Mutational analysis of a minibinder for a VapC family toxin

The starting design was a 72-residue minibinder of four helices, modelled against a largely helical surface of a type II toxin-antitoxin system VapC family toxin from Nitriliruptoria. All structures and binding outcomes described here were computed predictions, and none was measured.

Target sequence: MTLLIDTSVIMYAGGAAHPHREACRAVLQQVADGHLDAVVSTEVVQEILHRFSRGDRDIGVRMARSVLDLFGTLVPVDRAVMADATVRFRSAAELSARDALHAATCAVHGLEAIVSVDTDFDGLPDVRRVPPEALDQRH

Starting binder sequence: MSPLEEIFEMGDSPEYNRRDLEVLERVFRELGGRGADPQLALGEALAAEYEIDDDQADIMMFQLEQLIEARQ

Predicted starting complex, target first:
């Protein structure tokens, strides 16, 4: 089963010490070792660049490049994804645009789980959130 | 250096959040220490300033606190 990796996993792994950092690092290590079948969407790169648009832009560029190199192939947020997200946004009044996009990405690309620290994903239809700690095998 | 090592090394860099620290200091002055929970208020102000979600703002707050402690 292929897992979608959320931006939060990358941001925690590449950030300062934090209770979630080591579990997120372990997830990315498993990806690098070929032990975890995982992808990121093209939106992840946009979110990274956005995060550093007011901060240190060189860090944002370096992080984005490293993600592009680590994951090779990105799942596209394309016309099919955006059309599906628009329908979801209209149909569920409490669904944010971000959440509609993530759900649509999973549905269009046949992904059933998203690895994320963000418990807001627990509310997504048809998508299971997997906390990075559940994949951490260093215990 | 592999892509994975590059990502991990960013969090250990003393230069990682220098510009973010400048923004944090400005936002902190603008808040004037008001509110029942100053750290929560600061985190919300940073999220609004950067237009980012709560998780990214939380990461920033952790990183900036560590930088402040290291500099004394």
């Amino acid at each position: 089963m292929t897992l979608l990796i959320d931006t939060s996993v990358i941001m925690y792994a590449g950030g300062a010490a934090h209770p979630h950092r080591e579990a997120c690092r372990a997830v990315l290590q498993q990806v690098a070792d070929g032990h975890l079948d995982a992808v990121v969407s093209t939106e992840v790169v946009q979110e990274i660049l956005h995060r550093f648009s007011r901060g240190d832009r060189d860090i944002g560029v370096r992080m984005a490049r490293s993600v592009l190199d680590l994951f090779g192939t990105l799942v596209p947020v394309d016309r099919a994804v955006m059309a599906d997200a628009t329908v979801r946004f209209r149909s569920a009044a409490e669904l944010s645009a971000r959440d509609a996009l993530h759900a649509a990405t999973c549905a269009v690309h046949g992904l059933e789980a998203i690895v994320s620290v963000d418990t807001d994903f627990d509310g997504l239809p048809d998508v299971r959130r997997v906390p990075p700690e559940a994949l951490d095998q260093r215990h | 250096m592999s892509p994975l090592e590059e990502i991990f090394e960013m969090g250990d860099s003393p230069e990682y959040n220098r510009r973010d620290l400048e923004v944090l200091e400005r936002v902190f002055r603008e808040l004037g220490g008001r509110g029942a929970d100053p750290q929560l208020a600061l985190g919300e102000a940073l999220a609004a300033e950067y237009e980012i979600d709560d998780d990214q703002a939380d990461i920033m707050m952790f990183q900036l606190e560590q930088l402040i402690e290291a500099r004394q």

On binder helix 1, Leu4 rested against target Leu28, Gln29 and Ala32, Phe8 against Arg25, and Met10 against Arg62 and Met63. Binder Glu6, Asp12, Asp20, Glu49 and Asp53 formed salt bridges with target Arg62, Arg21, Arg51, Arg54 and Arg98, respectively. Helix 4 lay along target Met11, Tyr12 and the loop from Gly15 to Pro19. Each round mutated the incumbent, the best design so far, and was compared with it.

In round 1, under p.Ala57Lys/p.Phe62Tyr, predicted affinity rose sharply. On helix 4, binder Tyr62 kept the contacts of phenylalanine with target His18 and Pro19 and also reached Ala17, while position 57 made no lasting contact as either residue. Elsewhere, binder Tyr16 gained a hydrogen bond to target Arg62, and binder Glu49 lost its salt bridge. The longer, more polar aromatic side chain may have suited the target loop, although neither mutation was tested alone. Both were carried forward.

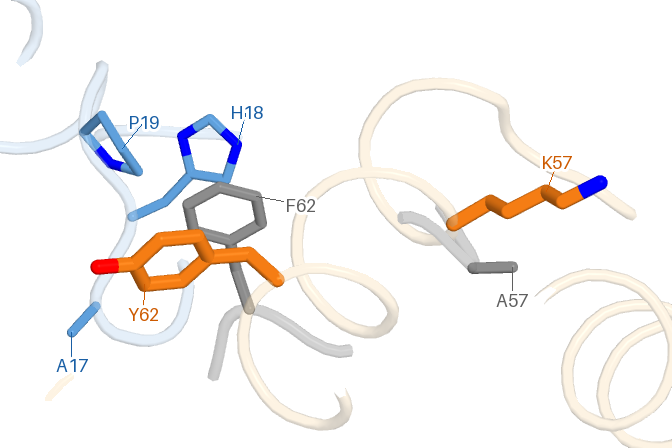
Close-up of p.Phe62Tyr and p.Ala57Lys with target Ala17, His18 and Pro19, the old binder laid onto the new pose (old side chains gray, new ones orange, target residues blue). These views use one predicted model apiece and draw its polar contacts as dashes; the description keeps to bonds found in a majority of the models.

In round 2, the model indicated greatly impaired binding for p.Phe8His/p.Glu49Tyr. Binder Phe8 had lain against target Arg25 and hydrogen-bonded to it through the backbone, whereas binder Glu49 had only grazed target Arg54. The variant could not be placed reliably, so its contacts were unknown. A smaller, more polar ring at position 8 or the loss of negative charge near an arginine could have contributed. The incumbent was retained.

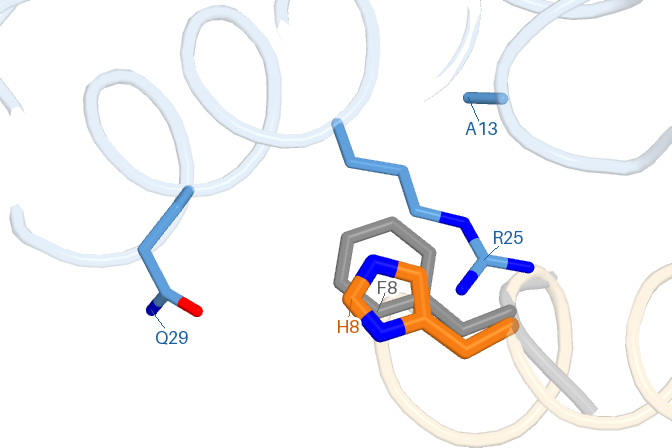
The p.Phe8His site with target Ala13, Arg25 and Gln29.

In round 3, under p.Arg19Leu/p.Asp58Glu, the interface was predicted to weaken. On helix 2, binder Arg19 had hydrogen-bonded to the backbone of target Arg54 and touched Asp56; leucine, whose side chain cannot donate such a bond, merely rested on Gly55. On helix 4, Asp58 had hydrogen-bonded to target Tyr12 and His18, but the longer glutamate kept only the bond to His18. Either loss might explain the result, and neither mutation was kept.

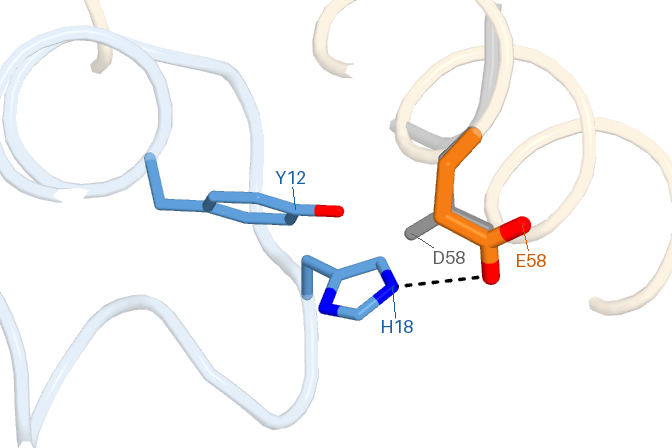
The p.Asp58Glu site with target Tyr12 and His18.

In round 4, modelled binding under p.Glu9Asp/p.Gly11Pro/p.Asp53Glu was severely impaired. On helix 1, binder Gly11 had shared a backbone hydrogen bond with target Gly14, while Pro11 found no stable contact in this variant; position 9 had none before or after. In the loop preceding helix 4, Glu53 stayed against target Arg51 and added a hydrogen bond to His50. Binder Tyr16 lost its hold on target Arg62, and binder Glu15 approached the like-charged target Asp56. These scattered changes singled out no one mutation, and the variant was discarded.

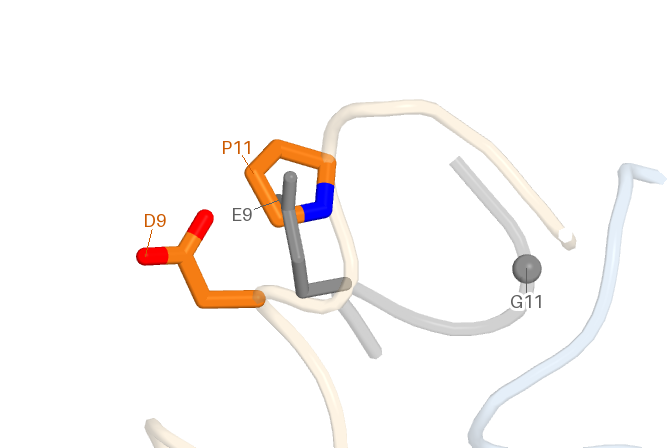
Close-up of p.Gly11Pro and p.Glu9Asp, the old binder laid onto the new pose, with no target residue near enough to draw.

In round 5, under p.Leu4Asp/p.Tyr62Val, predicted affinity fell steeply, and no dependable pose emerged. Aspartate put a charge where binder Leu4 had covered target Leu28, Gln29 and Ala32, a mostly nonpolar patch. Valine removed the ring that had spanned target Ala17 to Pro19. Both changes plausibly cost packing, and the incumbent stood.

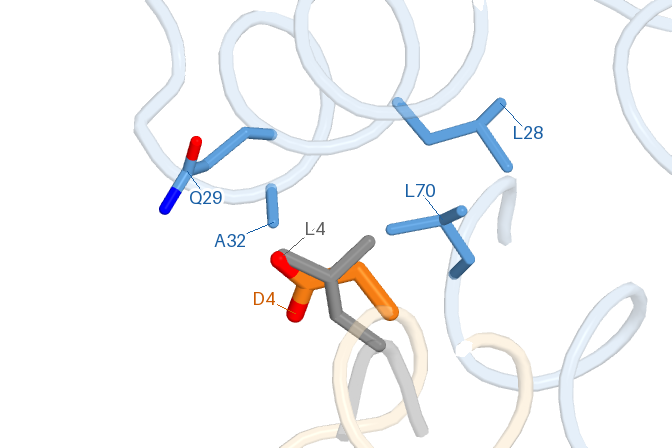
The p.Leu4Asp site with target Leu28, Gln29, Ala32 and Leu70.

In round 6, the model indicated greatly improved binding for p.Gly11Pro/p.Pro38Ala/p.Asp53Glu. In place of the backbone bond made by glycine, binder Pro11 settled against target Gly14 and Gly15. Binder Glu53, a methylene longer than aspartate, retained target Arg51, hydrogen-bonded to His50 and formed a salt bridge with Arg98. Position 38, in helix 3, stayed out of contact. Binder Tyr16 gained a hydrogen bond to the backbone of target Gly14, although binder Asp12 lost its salt bridges to target Arg21 and Arg25.

Because Pro11 and Glu53 had also appeared in round 4, the contrast pointed to harm from Asp9, help from Ala38, or both. Neither touched the target, so an effect on the binder's own helices was a reasonable inference. All three mutations entered the incumbent.

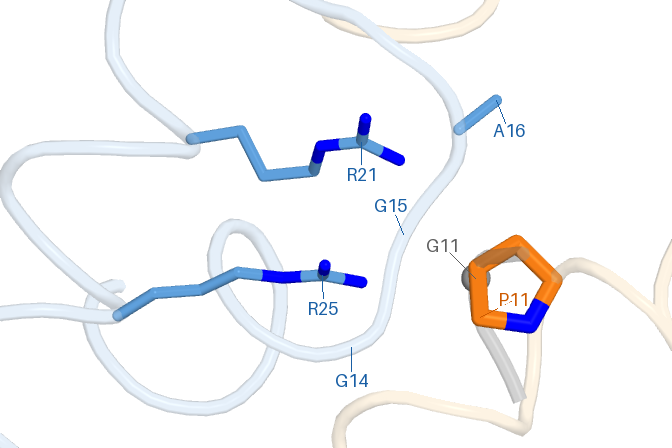
The p.Gly11Pro site with target Gly14, Gly15, Ala16, Arg21 and Arg25.

In round 7, under p.Leu4Asn/p.Met10Ile/p.Tyr16Phe, the interface was expected to become much weaker. With no trustworthy pose, only the former contacts offered clues. Asparagine brought a polar amide to the patch around target Leu28, isoleucine introduced branching beside target Arg62 and Met63, and phenylalanine lacked the hydroxyl with which binder Tyr16 had bonded to target Gly14. Their effects could not be separated, and none was adopted.

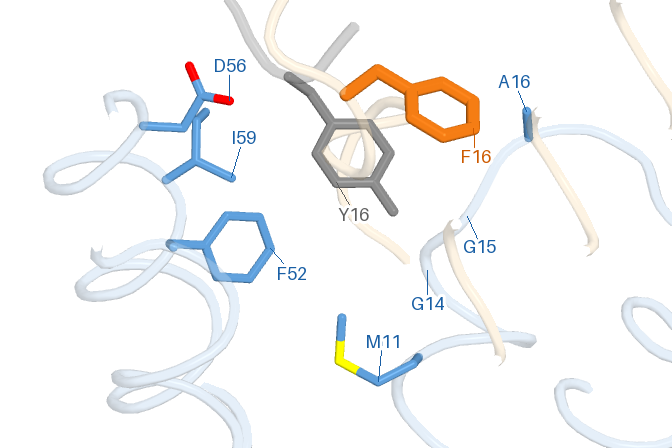
Close-up of p.Tyr16Phe, the variant laid onto the earlier pose, with target residues including Gly14, Gly15, Phe52 and Ile59.

In round 8, computed binding under p.Phe8Val/p.Glu53Ala/p.Asp55Asn was strongly impaired. Binder Val8 preserved the contacts with target Arg25, but Ala53 lost those with His50, Arg51 and Arg98. On helix 4, Asn55 still sat against target Ser8, Met11 and Tyr12 but lacked the salt bridge to Arg51. Removing acids from this basic patch was the likeliest cause, despite a new hydrogen bond from binder Gln56 to target Arg51. The incumbent was unchanged.

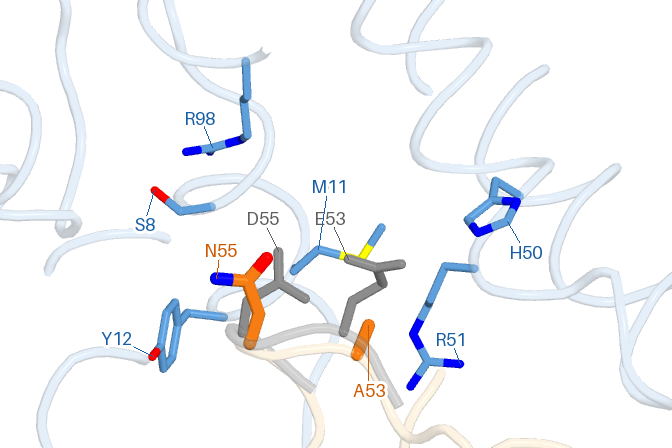
The p.Asp55Asn and p.Glu53Ala sites with target Ser8, Met11, Tyr12, His50, Arg51 and Arg98.

In round 9, under p.Met10Ile/p.Ala48Asp, predicted affinity held roughly steady. Binder Ile10 met target Arg62 and Met63 as methionine had, suggesting that either hydrophobic residue could serve, and position 48 on helix 3 remained outside the interface. Binder Tyr16 shifted its hydrogen bond from the backbone of target Gly14 to that of Ala16 and left Phe52 and Ile59. The pair offered no clear advantage and was not kept.

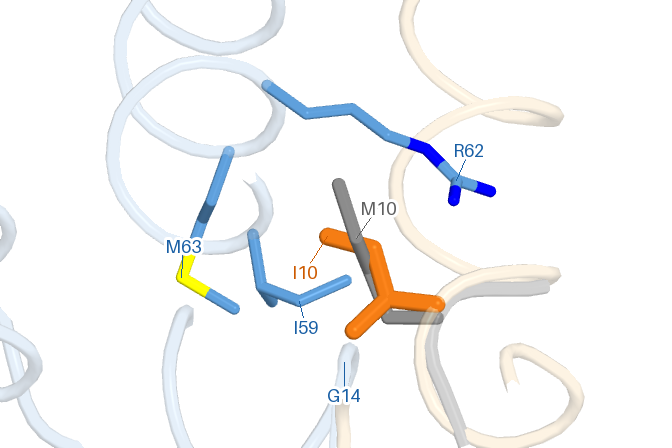
The p.Met10Ile site with target Gly14, Ile59, Arg62 and Met63.

In round 10, the model indicated impaired binding for p.Arg34Leu/p.Leu67Lys. Neither binder position 34, in a loop, nor position 67, in helix 4, engaged the target before or after, so contacts did not explain the decline. Exchanging charged and hydrophobic side chains may have disturbed the binder's fold. Both mutations were dropped.

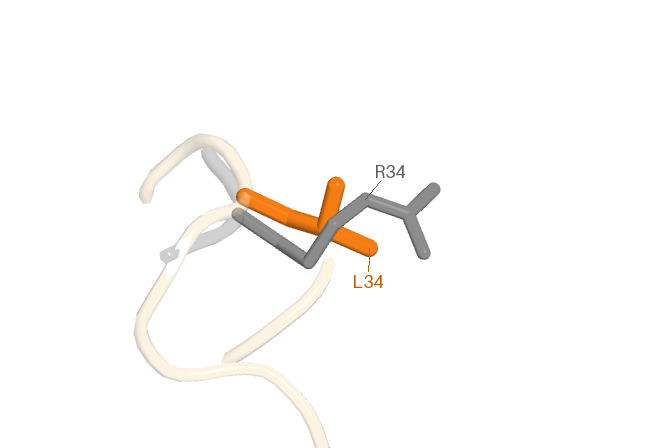
The p.Arg34Leu site, with no target residue near enough to draw.

In round 11, under p.Asp20Glu/p.Glu69Lys, the modelled interface became neither appreciably stronger nor weaker. Binder position 20, on helix 2, no longer held its original salt bridge in the incumbent, and glutamate did not restore it. Position 69, on helix 4, lacked a persistent partner with either charge. Their detachment from the target may explain the tolerance, and the incumbent remained.

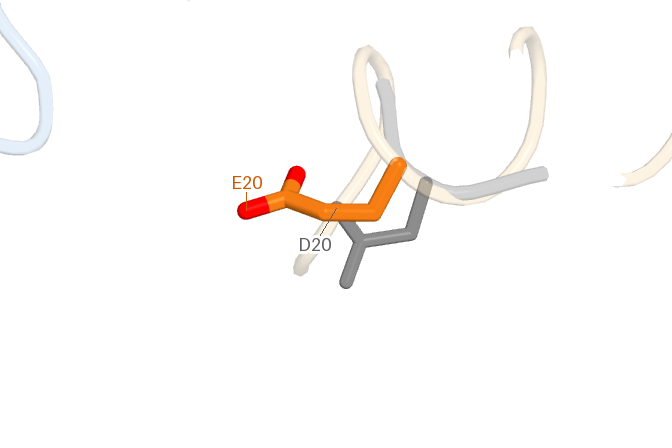
The p.Asp20Glu site, with no target residue within drawing distance.

In round 12, predicted binding under p.Met10Ile/p.Ala36Pro was impaired. Binder Ile10 again kept target Arg62 and Met63, and position 36 made no contact as either residue. Binder Glu6 lost target Ser66, binder Asp55 lost target Ser8, and binder Tyr16 lost its bond to target Gly14. Since Ile10 had been tolerated in round 9, proline early in helix 3 was the more likely cause, perhaps through altered backbone geometry. The variant was set aside.

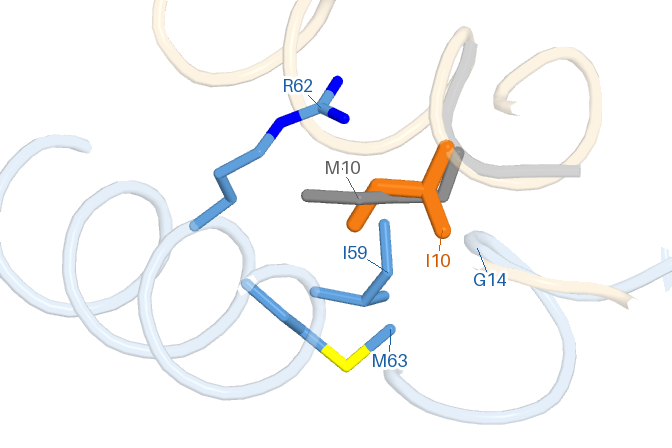
Close-up of p.Met10Ile among target Gly14, Ile59, Arg62 and Met63.

In round 13, under p.Ile7Leu/p.Gln63Glu, computed affinity went down. Binder Ile7 had leaned on target Ser66, whereas Leu7 met Ile10, Gly14 and Met63, and nearby binder Pro3 and Glu6 lost contact with target Leu70 and Ser66, respectively. On helix 4, Gln63 had touched target Ala16 and hydrogen-bonded to the backbone of Ala17; glutamate, lacking the amide donor, only brushed Ala16. A shifted helix 1 or the missing bond could have been responsible, and neither mutation was retained.

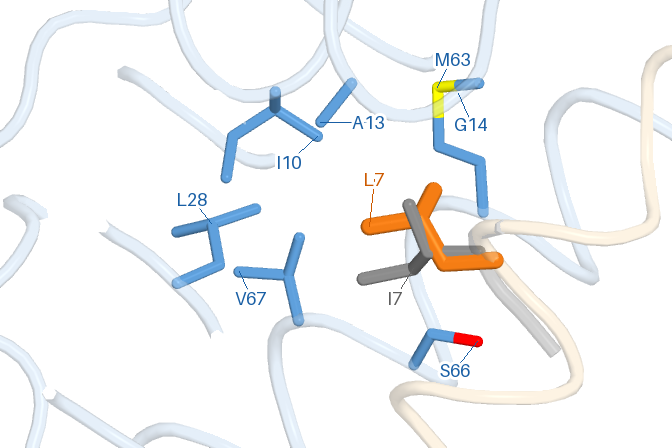
The p.Ile7Leu site with target residues including Ile10, Gly14, Met63 and Ser66.

In round 14, the model indicated severely impaired binding for p.Leu4Ala/p.Arg18Glu/p.Ile59Leu, and the binder's placement was uncertain. Alanine removed most of the side chain that had covered the target Leu28 patch. Binder Arg18, on helix 2, had lightly touched target Asp56, which glutamate might repel. Leucine changed the shape of binder residue 59, previously fitted against target Tyr12, Ala16 and His18. Any of these could have mattered, and the incumbent stood.

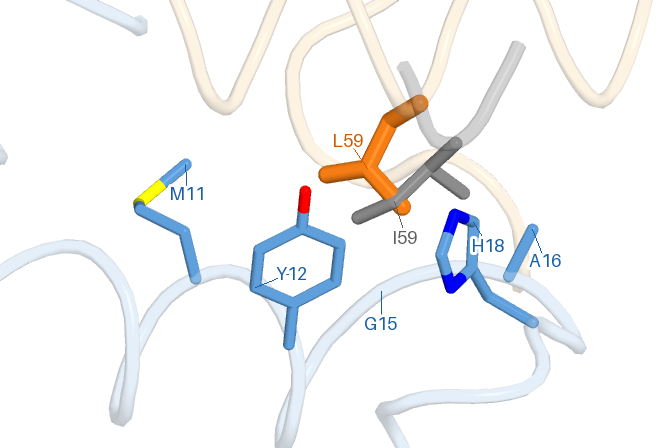
The p.Ile59Leu site with target Met11, Tyr12, Gly15, Ala16 and His18.

In round 15, under p.Leu4Phe/p.Asp58Ser, the interface was predicted to become far weaker. Binder Phe4 still contacted target Leu28, Gln29 and Ala32, and binder Ser58 kept the hydrogen bonds to target Tyr12 and His18, losing only the packing against His18. Farther away, binder Pro11 left target Gly14 and Gly15, and binder Glu6 left target Ser66. The local contacts hardly explained so large a decline, although the bulkier ring may have displaced helix 1. The pair was rejected.

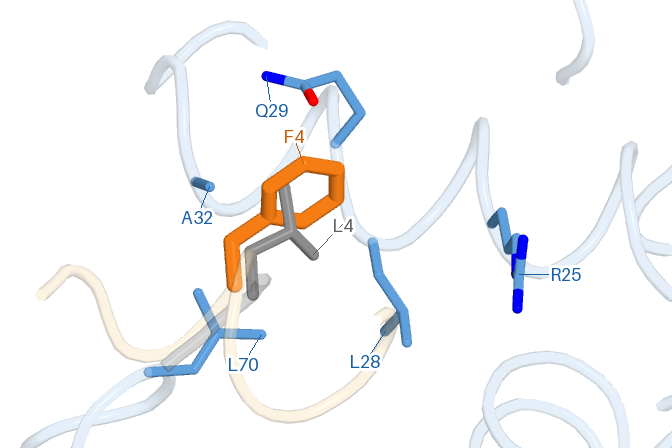
The p.Leu4Phe site with target Arg25, Leu28, Gln29, Ala32 and Leu70.

In round 16, modelled binding under p.Glu51Tyr/p.Glu53Arg/p.Asp55Val was greatly impaired, with no reliable pose. Binder Glu51 had rested against target Arg54, while binder Glu53 and Asp55 had formed salt bridges with target Arg98 and Arg51. Removing these acids and adding an arginine probably turned attraction into repulsion, consistent with round 8. The incumbent was retained.

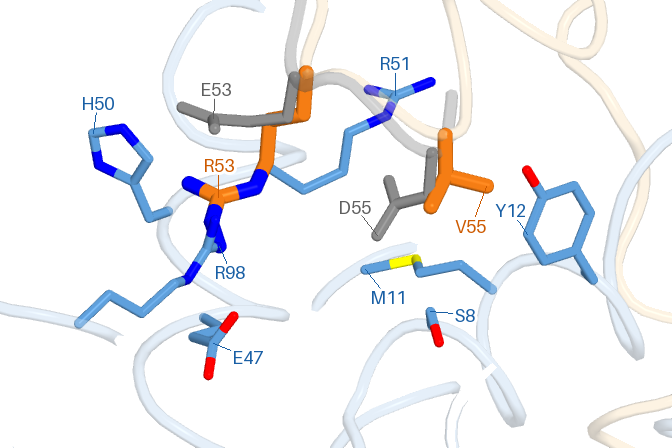
The p.Asp55Val and p.Glu53Arg sites with target residues including Tyr12, His50, Arg51 and Arg98.

The best design overall was that of round 6, carrying p.Gly11Pro/p.Pro38Ala/p.Asp53Glu/p.Ala57Lys/p.Phe62Tyr. Its interface was modelled with confidence, and its predicted binding was far better than that of the starting design.

Final binder sequence: MSPLEEIFEMPDSPEYNRRDLEVLERVFRELGGRGADAQLALGEALAAEYEIEDDQKDIMMYQLEQLIEARQ

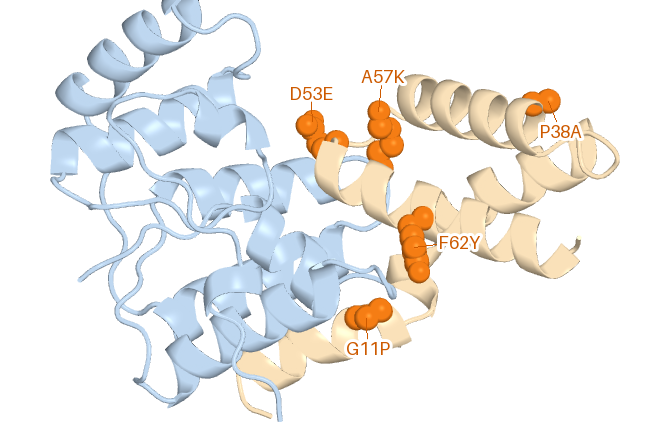
The whole final complex, with the target pale blue, the binder pale orange and side chains differing from the start as orange spheres.

Because mutations always came in groups, preferences at single positions remained inferences. On binder helix 1, the predictions favored leucine at position 4 for the patch around target Leu28, phenylalanine at 8 against Arg25, isoleucine at 7 against Ser66, and methionine or possibly isoleucine at 10 against Arg62 and Met63. Pro11 suited target Gly14 and Gly15 when accompanied by binder Glu9 and Ala38, with binder Tyr16 supplying a hydrogen bond nearby. Along target Tyr12 and the following loop, the favored binder residues were a short acid at 58, isoleucine at 59, tyrosine at 62 and an amide at 63. For the basic patch of target His50, Arg51 and Arg98, the predictions favored the carboxylates of binder Glu53 and Asp55. They disfavored designs that neutralized or reversed those charges or made position 4 polar, smaller or bulkier, and they cautioned against assuming that positions away from the interface could be changed freely.